The starting design is a 90-residue helical minibinder set against holo-[acyl-carrier-protein] synthase from Candidatus Desantisbacteria.

Target sequence: MIEGIGIDIVEVKKIRAALRKWGDGFLKKVFTGNEKKYCGSKRFPLLHFAGRFAAKEAIAKALKTGFWRKGLKWTDFEIINNGDGVAEVRVGERQKKRLRGRKVLVSISHCKDYAVANAIIFKK

Starting binder sequence: GMTEEEKKKKGKEKLKEYIENIETYLENGEEGQALFTAASFFIKFEDLLPEDFVKELSKKLKALLNAEDSEEIVEALKEVLKVMKEELAK

Structure prediction before any mutation:
């Protein structure tokens, strides 16, 4: 059963500007250590950072539309690529009990100037 | 595109919406979510708002993003709200 749906789009240039203005403070508050390592290893790191930011925003929106009103942090959801490059979501300990029996599904796409993501909160 | 009048109107609407959301999270002791909301507002809507406001808000957000404990985060959020409310009142 789908319990929430969210979508978000972000301009890559706005993520670049946030990094320039706020530096490591922004990175540490938004991305996990693993996400920073993964995105930083890519040919175009800002596209991947922007994609993850959009994914976390989409997850936040999906939680709001599905009777889920509790607050969250960006690091409560870690975006992971598996061995075939498909994006998966790891739920942090703060949210694990609240989401028991549910899956968070995301899809991310980007071009030169934009990243878009959607998220679904699904209960079997 | 959006006209300058449409940008100003949308910017003010978003400013009001996000102030209310941040205040609600702070009242509920959810400063992490308030931080998320404040930073997201800037990233998504800064280009709809006056340059002087954007510069001042960016300074307050930098302090907020570097705050390490709950007390520092709450104090930084109060400064962020002060700047946002002053702009809304104009």

Every structure and binding outcome here is computed, and none is measured.

The binder sits on its second and third helices. From helix 2, L35, F36 and A39 gather around target W74, I43 enters a hydrophobic pocket, and S40 and K44 reach target E57 and D8. From helix 3, S58, L61, K62 and L65 surround target W22. Each candidate is compared with the reference, the best design so far, which at first is this one.

## Candidate 1: L65Y

Computed against the reference, L to Y at position 65 is negative for binding. On helix 3, L65 rests against target W22, F26 and K29, and its backbone hydrogen-bonds to K29. Tyrosine keeps all this and reaches target G25, but binder I43 loses touch with W22. The larger ring may disturb the neighbouring packing.

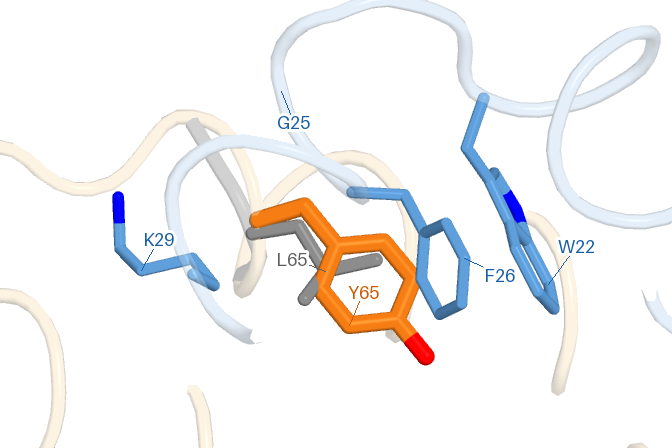
L to Y at position 65, with the old side chain gray, the new one orange, and target W22, G25, F26 and K29 blue. The close-ups each come from a single predicted structure, whose polar contacts are dashed; some don't hold up in repeat predictions, and the text doesn't count them.

## Candidate 2: L65E

Were the binder to take on L to E at position 65, the predicted result would be a large loss of binding. The binder no longer settles into a reliable position. Although target K29 offers an opposite charge, a carboxylate is probably costly to bury against target W22 and F26.

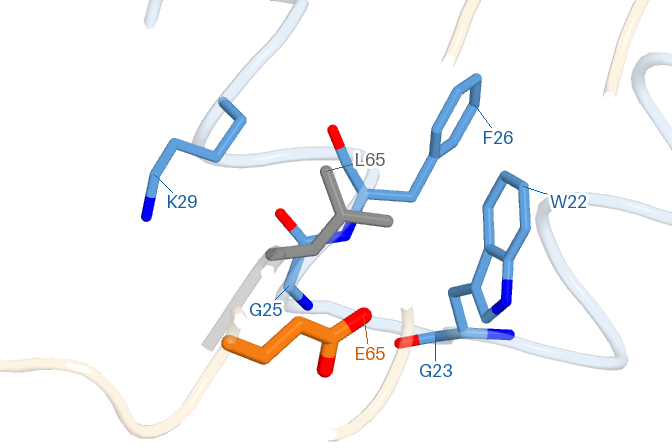
L to E at position 65, overlaid on the reference pose near target W22, F26 and K29.

## Candidate 3: I43L

Given I to L at position 43, the binder is expected to bind far worse. I43 fills the pocket formed by target A18, W22, F26 and F53, while the leucine variant cannot be placed with confidence. The two residues share size and hydrophobicity, so the pocket may be sensitive to where the side chain branches.

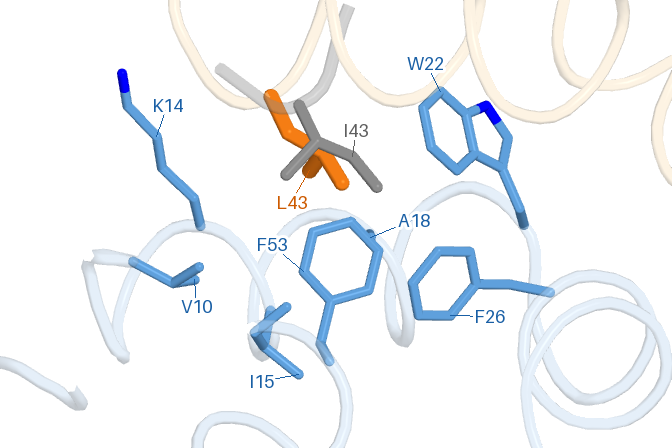
I to L at position 43, among target A18, W22, F26 and F53.

## Candidate 4: S40D

This candidate carries S to D at position 40, and its predicted binding is much weaker than the reference's. The serine hydroxyl on helix 2 hydrogen-bonds to target E57. Aspartate yields no dependable complex, plausibly because it replaces a donor with a negative charge facing another.

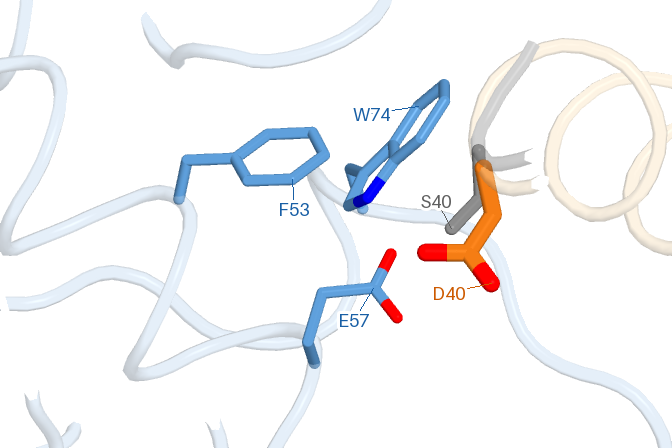
S to D at position 40, overlaid on the reference pose beside target F53, E57 and W74.

## Candidate 5: I43S

Set against the reference, I to S at position 43 computes as negative for binding. No clear docking emerges. Small, polar serine would presumably leave the pocket beside target F26 and F53 underfilled, though the contacts do not explain why leucine fares worse still.

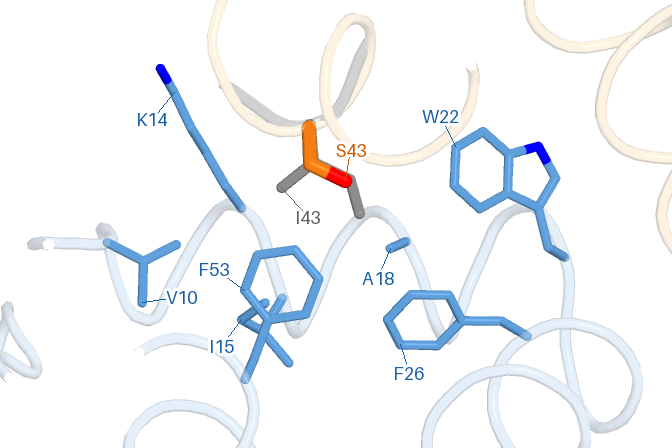
I to S at position 43, overlaid on the reference pose among target A18, W22, F26 and F53.

## Candidate 6: L61T

Changing L to T at position 61 would bring a predicted loss of binding. Both residues lean on target W22 from helix 3, and no other contact changes. The shorter, more polar threonine may simply cover the indole ring less well.

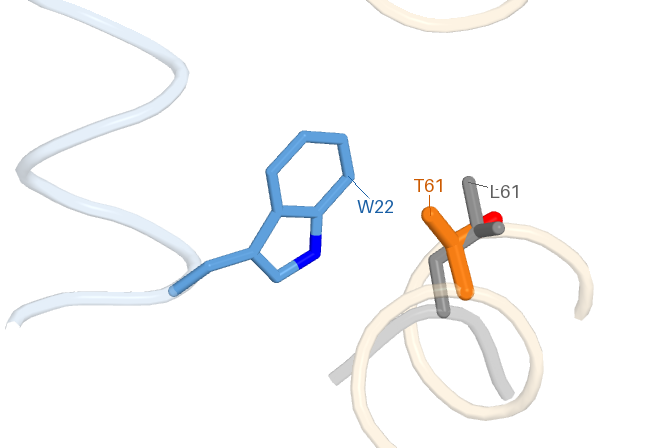
L to T at position 61, next to target W22.

## Candidate 7: K44Y

If the binder is given K to Y at position 44, it is expected to bind worse. K44 forms a salt bridge with target D8 and a backbone hydrogen bond to target K14, while lying near the like charge of target K61. With tyrosine the placement is uncertain. Its bulky, neutral ring may fit poorly among these charges.

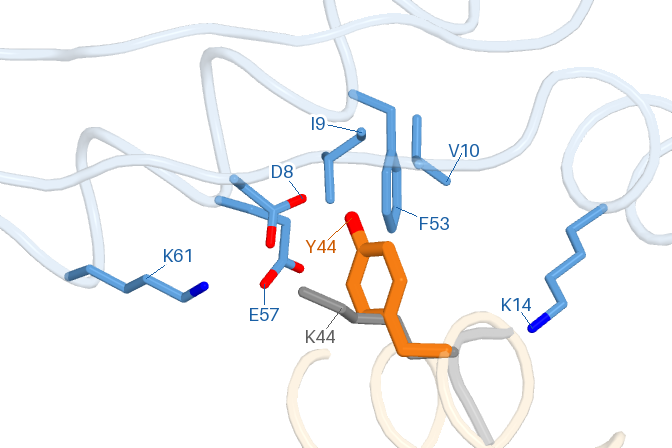
K to Y at position 44, overlaid on the reference pose near target D8, K14, E57 and K61.

## Candidate 8: E46H

Here the change is E to H at position 46, and modelled binding is weaker than the reference's. E46, on helix 2, only grazes target K21, and histidine makes no lasting contact. Binder D47 also loses its unfavorable closeness to target E11, so the contacts do not account for the decline.

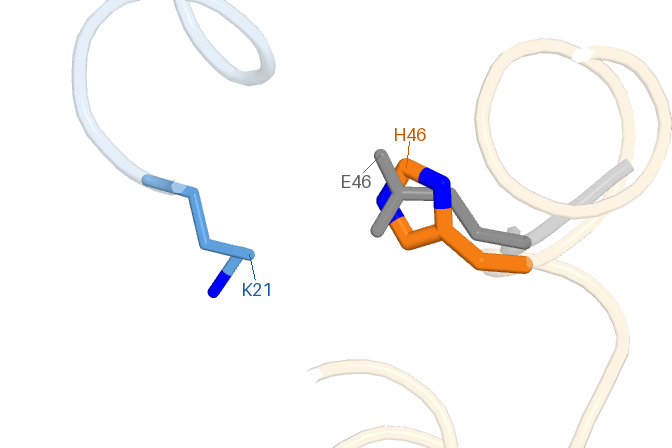
E to H at position 46, near target K21.

## Candidate 9: A39R

The computed effect of A to R at position 39 is strongly negative for binding. The alanine methyl on helix 2 tucks against target W74, whereas the arginine variant finds no convincing fit. There is probably too little room for a long, charged side chain.

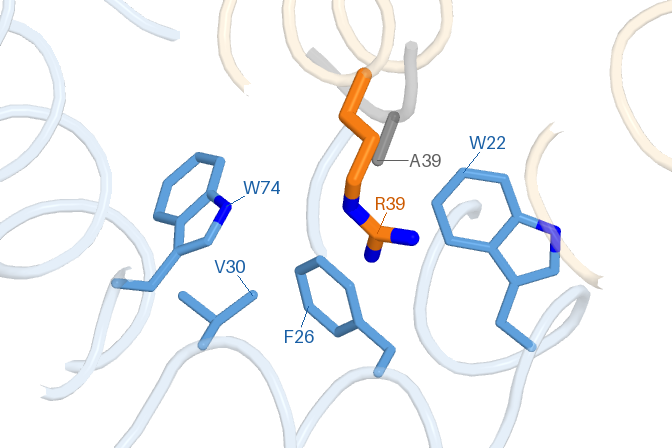
A to R at position 39, with target W22, F26, V30 and W74.

## Candidate 10: E46L

Were the binder to take on E to L at position 46, predicted binding would fall sharply. The binder's placement becomes unreliable, which is hard to explain from glutamate's marginal contact with target K21. Since histidine also loses ground, the negative charge may be useful near the target's lysines.

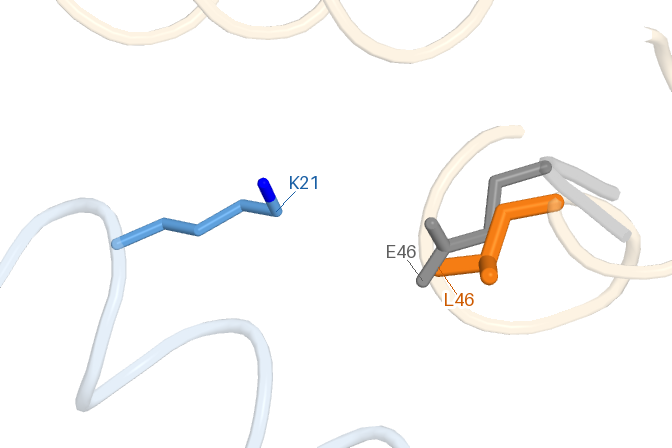
E to L at position 46, near target K21.

## Candidate 11: I43V, K44R and K62S

Given I to V at position 43, K to R at position 44 and K to S at position 62, the binder is expected to bind far worse. In the reference, these residues respectively fill the hydrophobic pocket, pair with target D8 and lie against target W22. The variant has no trustworthy pose, and the loss cannot be assigned to any one change.

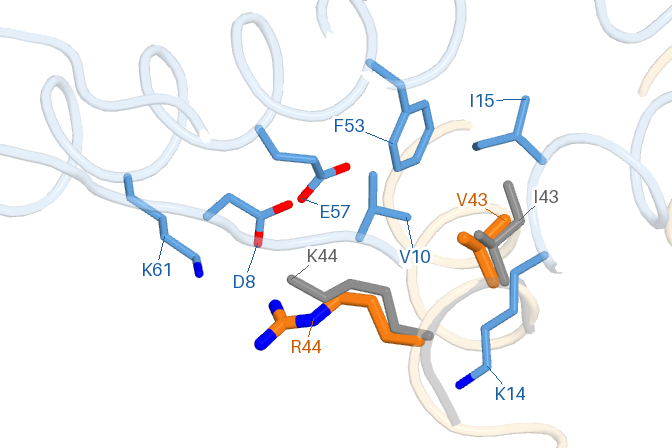
I to V at position 43 and K to R at position 44, overlaid on the reference pose near target D8, K14, F53 and E57.

## Candidate 12: K62D

The variant assessed here has K to D at position 62, and its predicted binding is weaker than the reference's. K62 lies against target W22, probably using its long hydrocarbon stem. Aspartate has no comparable stem, which may be why its complex is poorly defined.

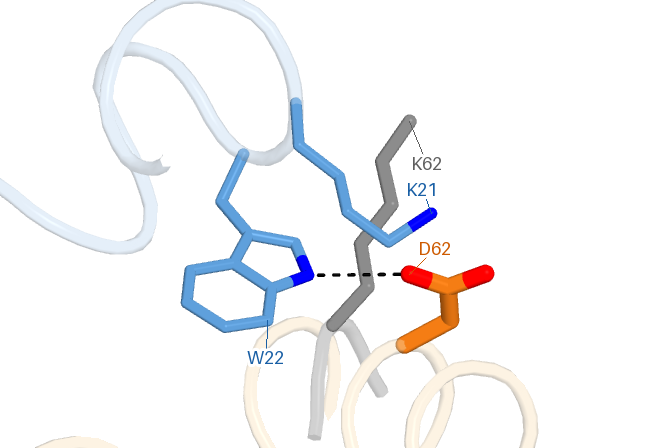
K to D at position 62, beside target K21 and W22.

## Candidate 13: K44N

Computed against the reference, K to N at position 44 is strongly negative for binding. No reliable arrangement is found. Asparagine gives up lysine's salt bridge to target D8 and may be too short to replace it with a hydrogen bond.

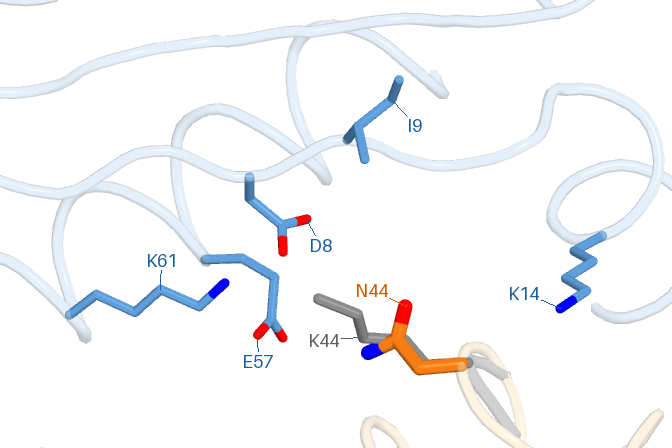
K to N at position 44, overlaid on the reference pose near target D8, E57 and K61.

## Candidate 14: G32H

Were the binder to take on G to H at position 32, the predicted result would be an improvement in binding. Glycine, early in helix 2, only brushes target L72. Histidine rests against target K73, and binder Y25 and Q33 gain contact with target W68. A side chain here seems to extend the interface along this target loop. The candidate becomes the reference.

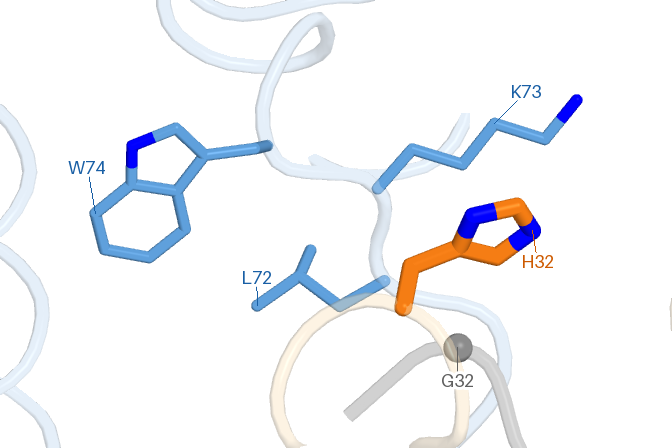
G to H at position 32, beside target L72, K73 and W74.

## Candidate 15: K44H

If the binder is given K to H at position 44, it is expected to bind better. The salt bridge to target D8 becomes a hydrogen bond, and the ring meets target E57. The backbone bond to target K14 goes, as does binder Q33's contact with target W68.

Mostly neutral histidine may ease repulsion from target K61. Tyrosine and asparagine also remove the charge, however, so histidine's particular shape and reach to D8 probably matter. H44 joins H32 in the reference.

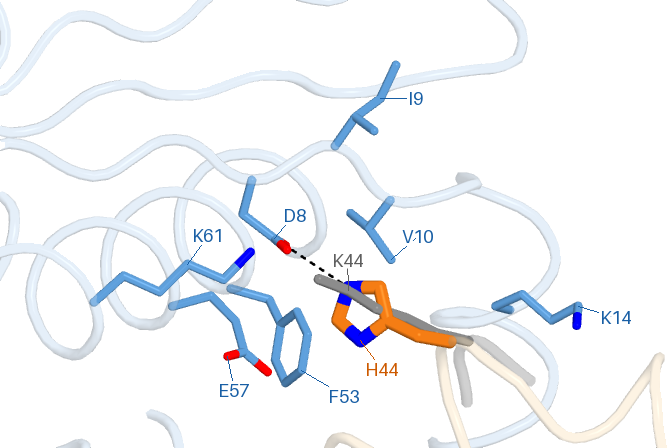
K to H at position 44, among target D8, K14, E57 and K61.

## Candidate 16: L35M, L64A and I73M

This candidate combines L to M at position 35, L to A at position 64 and I to M at position 73, and its predicted binding is stronger than the reference's. Binder M35 keeps leucine's contact with target K29, A64 gives up a faint one, and M73 newly reaches that lysine from helix 4.

Elsewhere, binder F36 gains contact with target F53, and binder Y25 loses a hydrogen bond to target K64. Flexible methionines may fit well around the stem of K29, but no change is tested alone. All three pass into the reference.

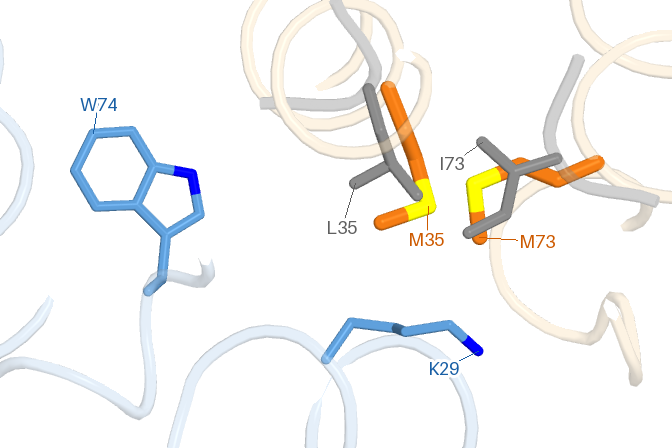
L to M at position 35 and I to M at position 73, with target K29 and W74.

## Candidate 17: L49F

Computed against the reference, L to F at position 49 is about flat for binding. Neither residue makes lasting contact with the target from this binder loop. Binder H44 gains packing against target D8, while binder L65 loses it against target G25. The change is not carried forward.

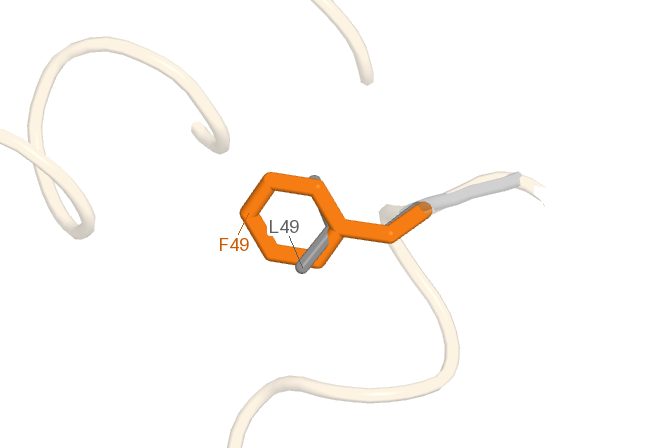
L to F at position 49, with no target residue close enough to draw.

## Candidate 18: H32F

Changing H to F at position 32 would bring a predicted loss of binding. Both rings lie against target K73, though binder L65 loses contact with target G25. Histidine's smaller, polar ring may suit this lysine-bearing loop better. The reference keeps H32.

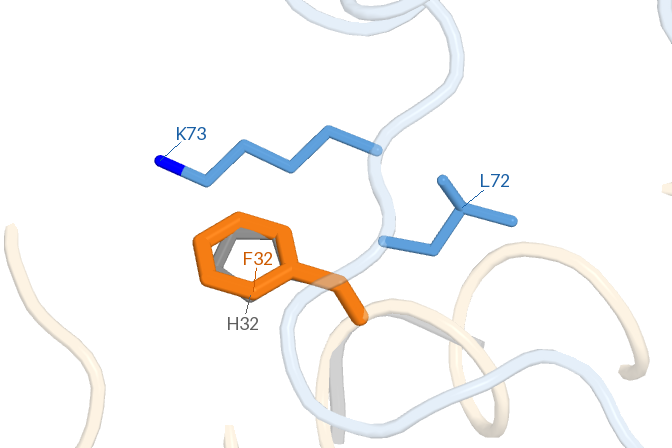
H to F at position 32, beside target L72 and K73.

## What this target asks of a binder

The best design is candidate 16, which carries H32, M35, H44, A64 and M73 and is predicted to bind far better than the start, with a confidently modelled interface.

Final binder sequence: GMTEEEKKKKGKEKLKEYIENIETYLENGEEHQAMFTAASFFIHFEDLLPEDFVKELSKKLKAALNAEDSEEMVEALKEVLKVMKEELAK

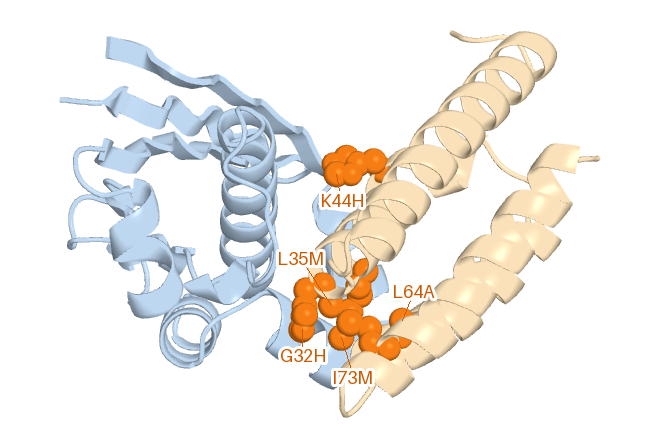
The whole final complex, with the target pale blue, the binder pale orange and the side chains that differ from the start as orange spheres.

The predictions favor a closely fitted hydrophobic core. Binder F36 covers target V30, F53 and W74, while I43 fills the pocket by target W22 and F26. Binder F42, L61, K62 and L65 enclose W22, and the last three fare better than the replacements tried.

Around that core, they favor serine at binder position 40 for target E57, histidine at 44 for target D8 and histidine at 32 for target K73. They also favor glutamate at 46, which in the final model joins binder D47 in pairing with target K14. Methionines at 35 and 73, both against target K29, are supported only as a set with A64.

The predictions argue against a long, charged side chain at binder position 39, acids at 40, 62 or 65, and tyrosine or asparagine at 44. At position 43 they favor keeping isoleucine, since even leucine carries a large predicted cost.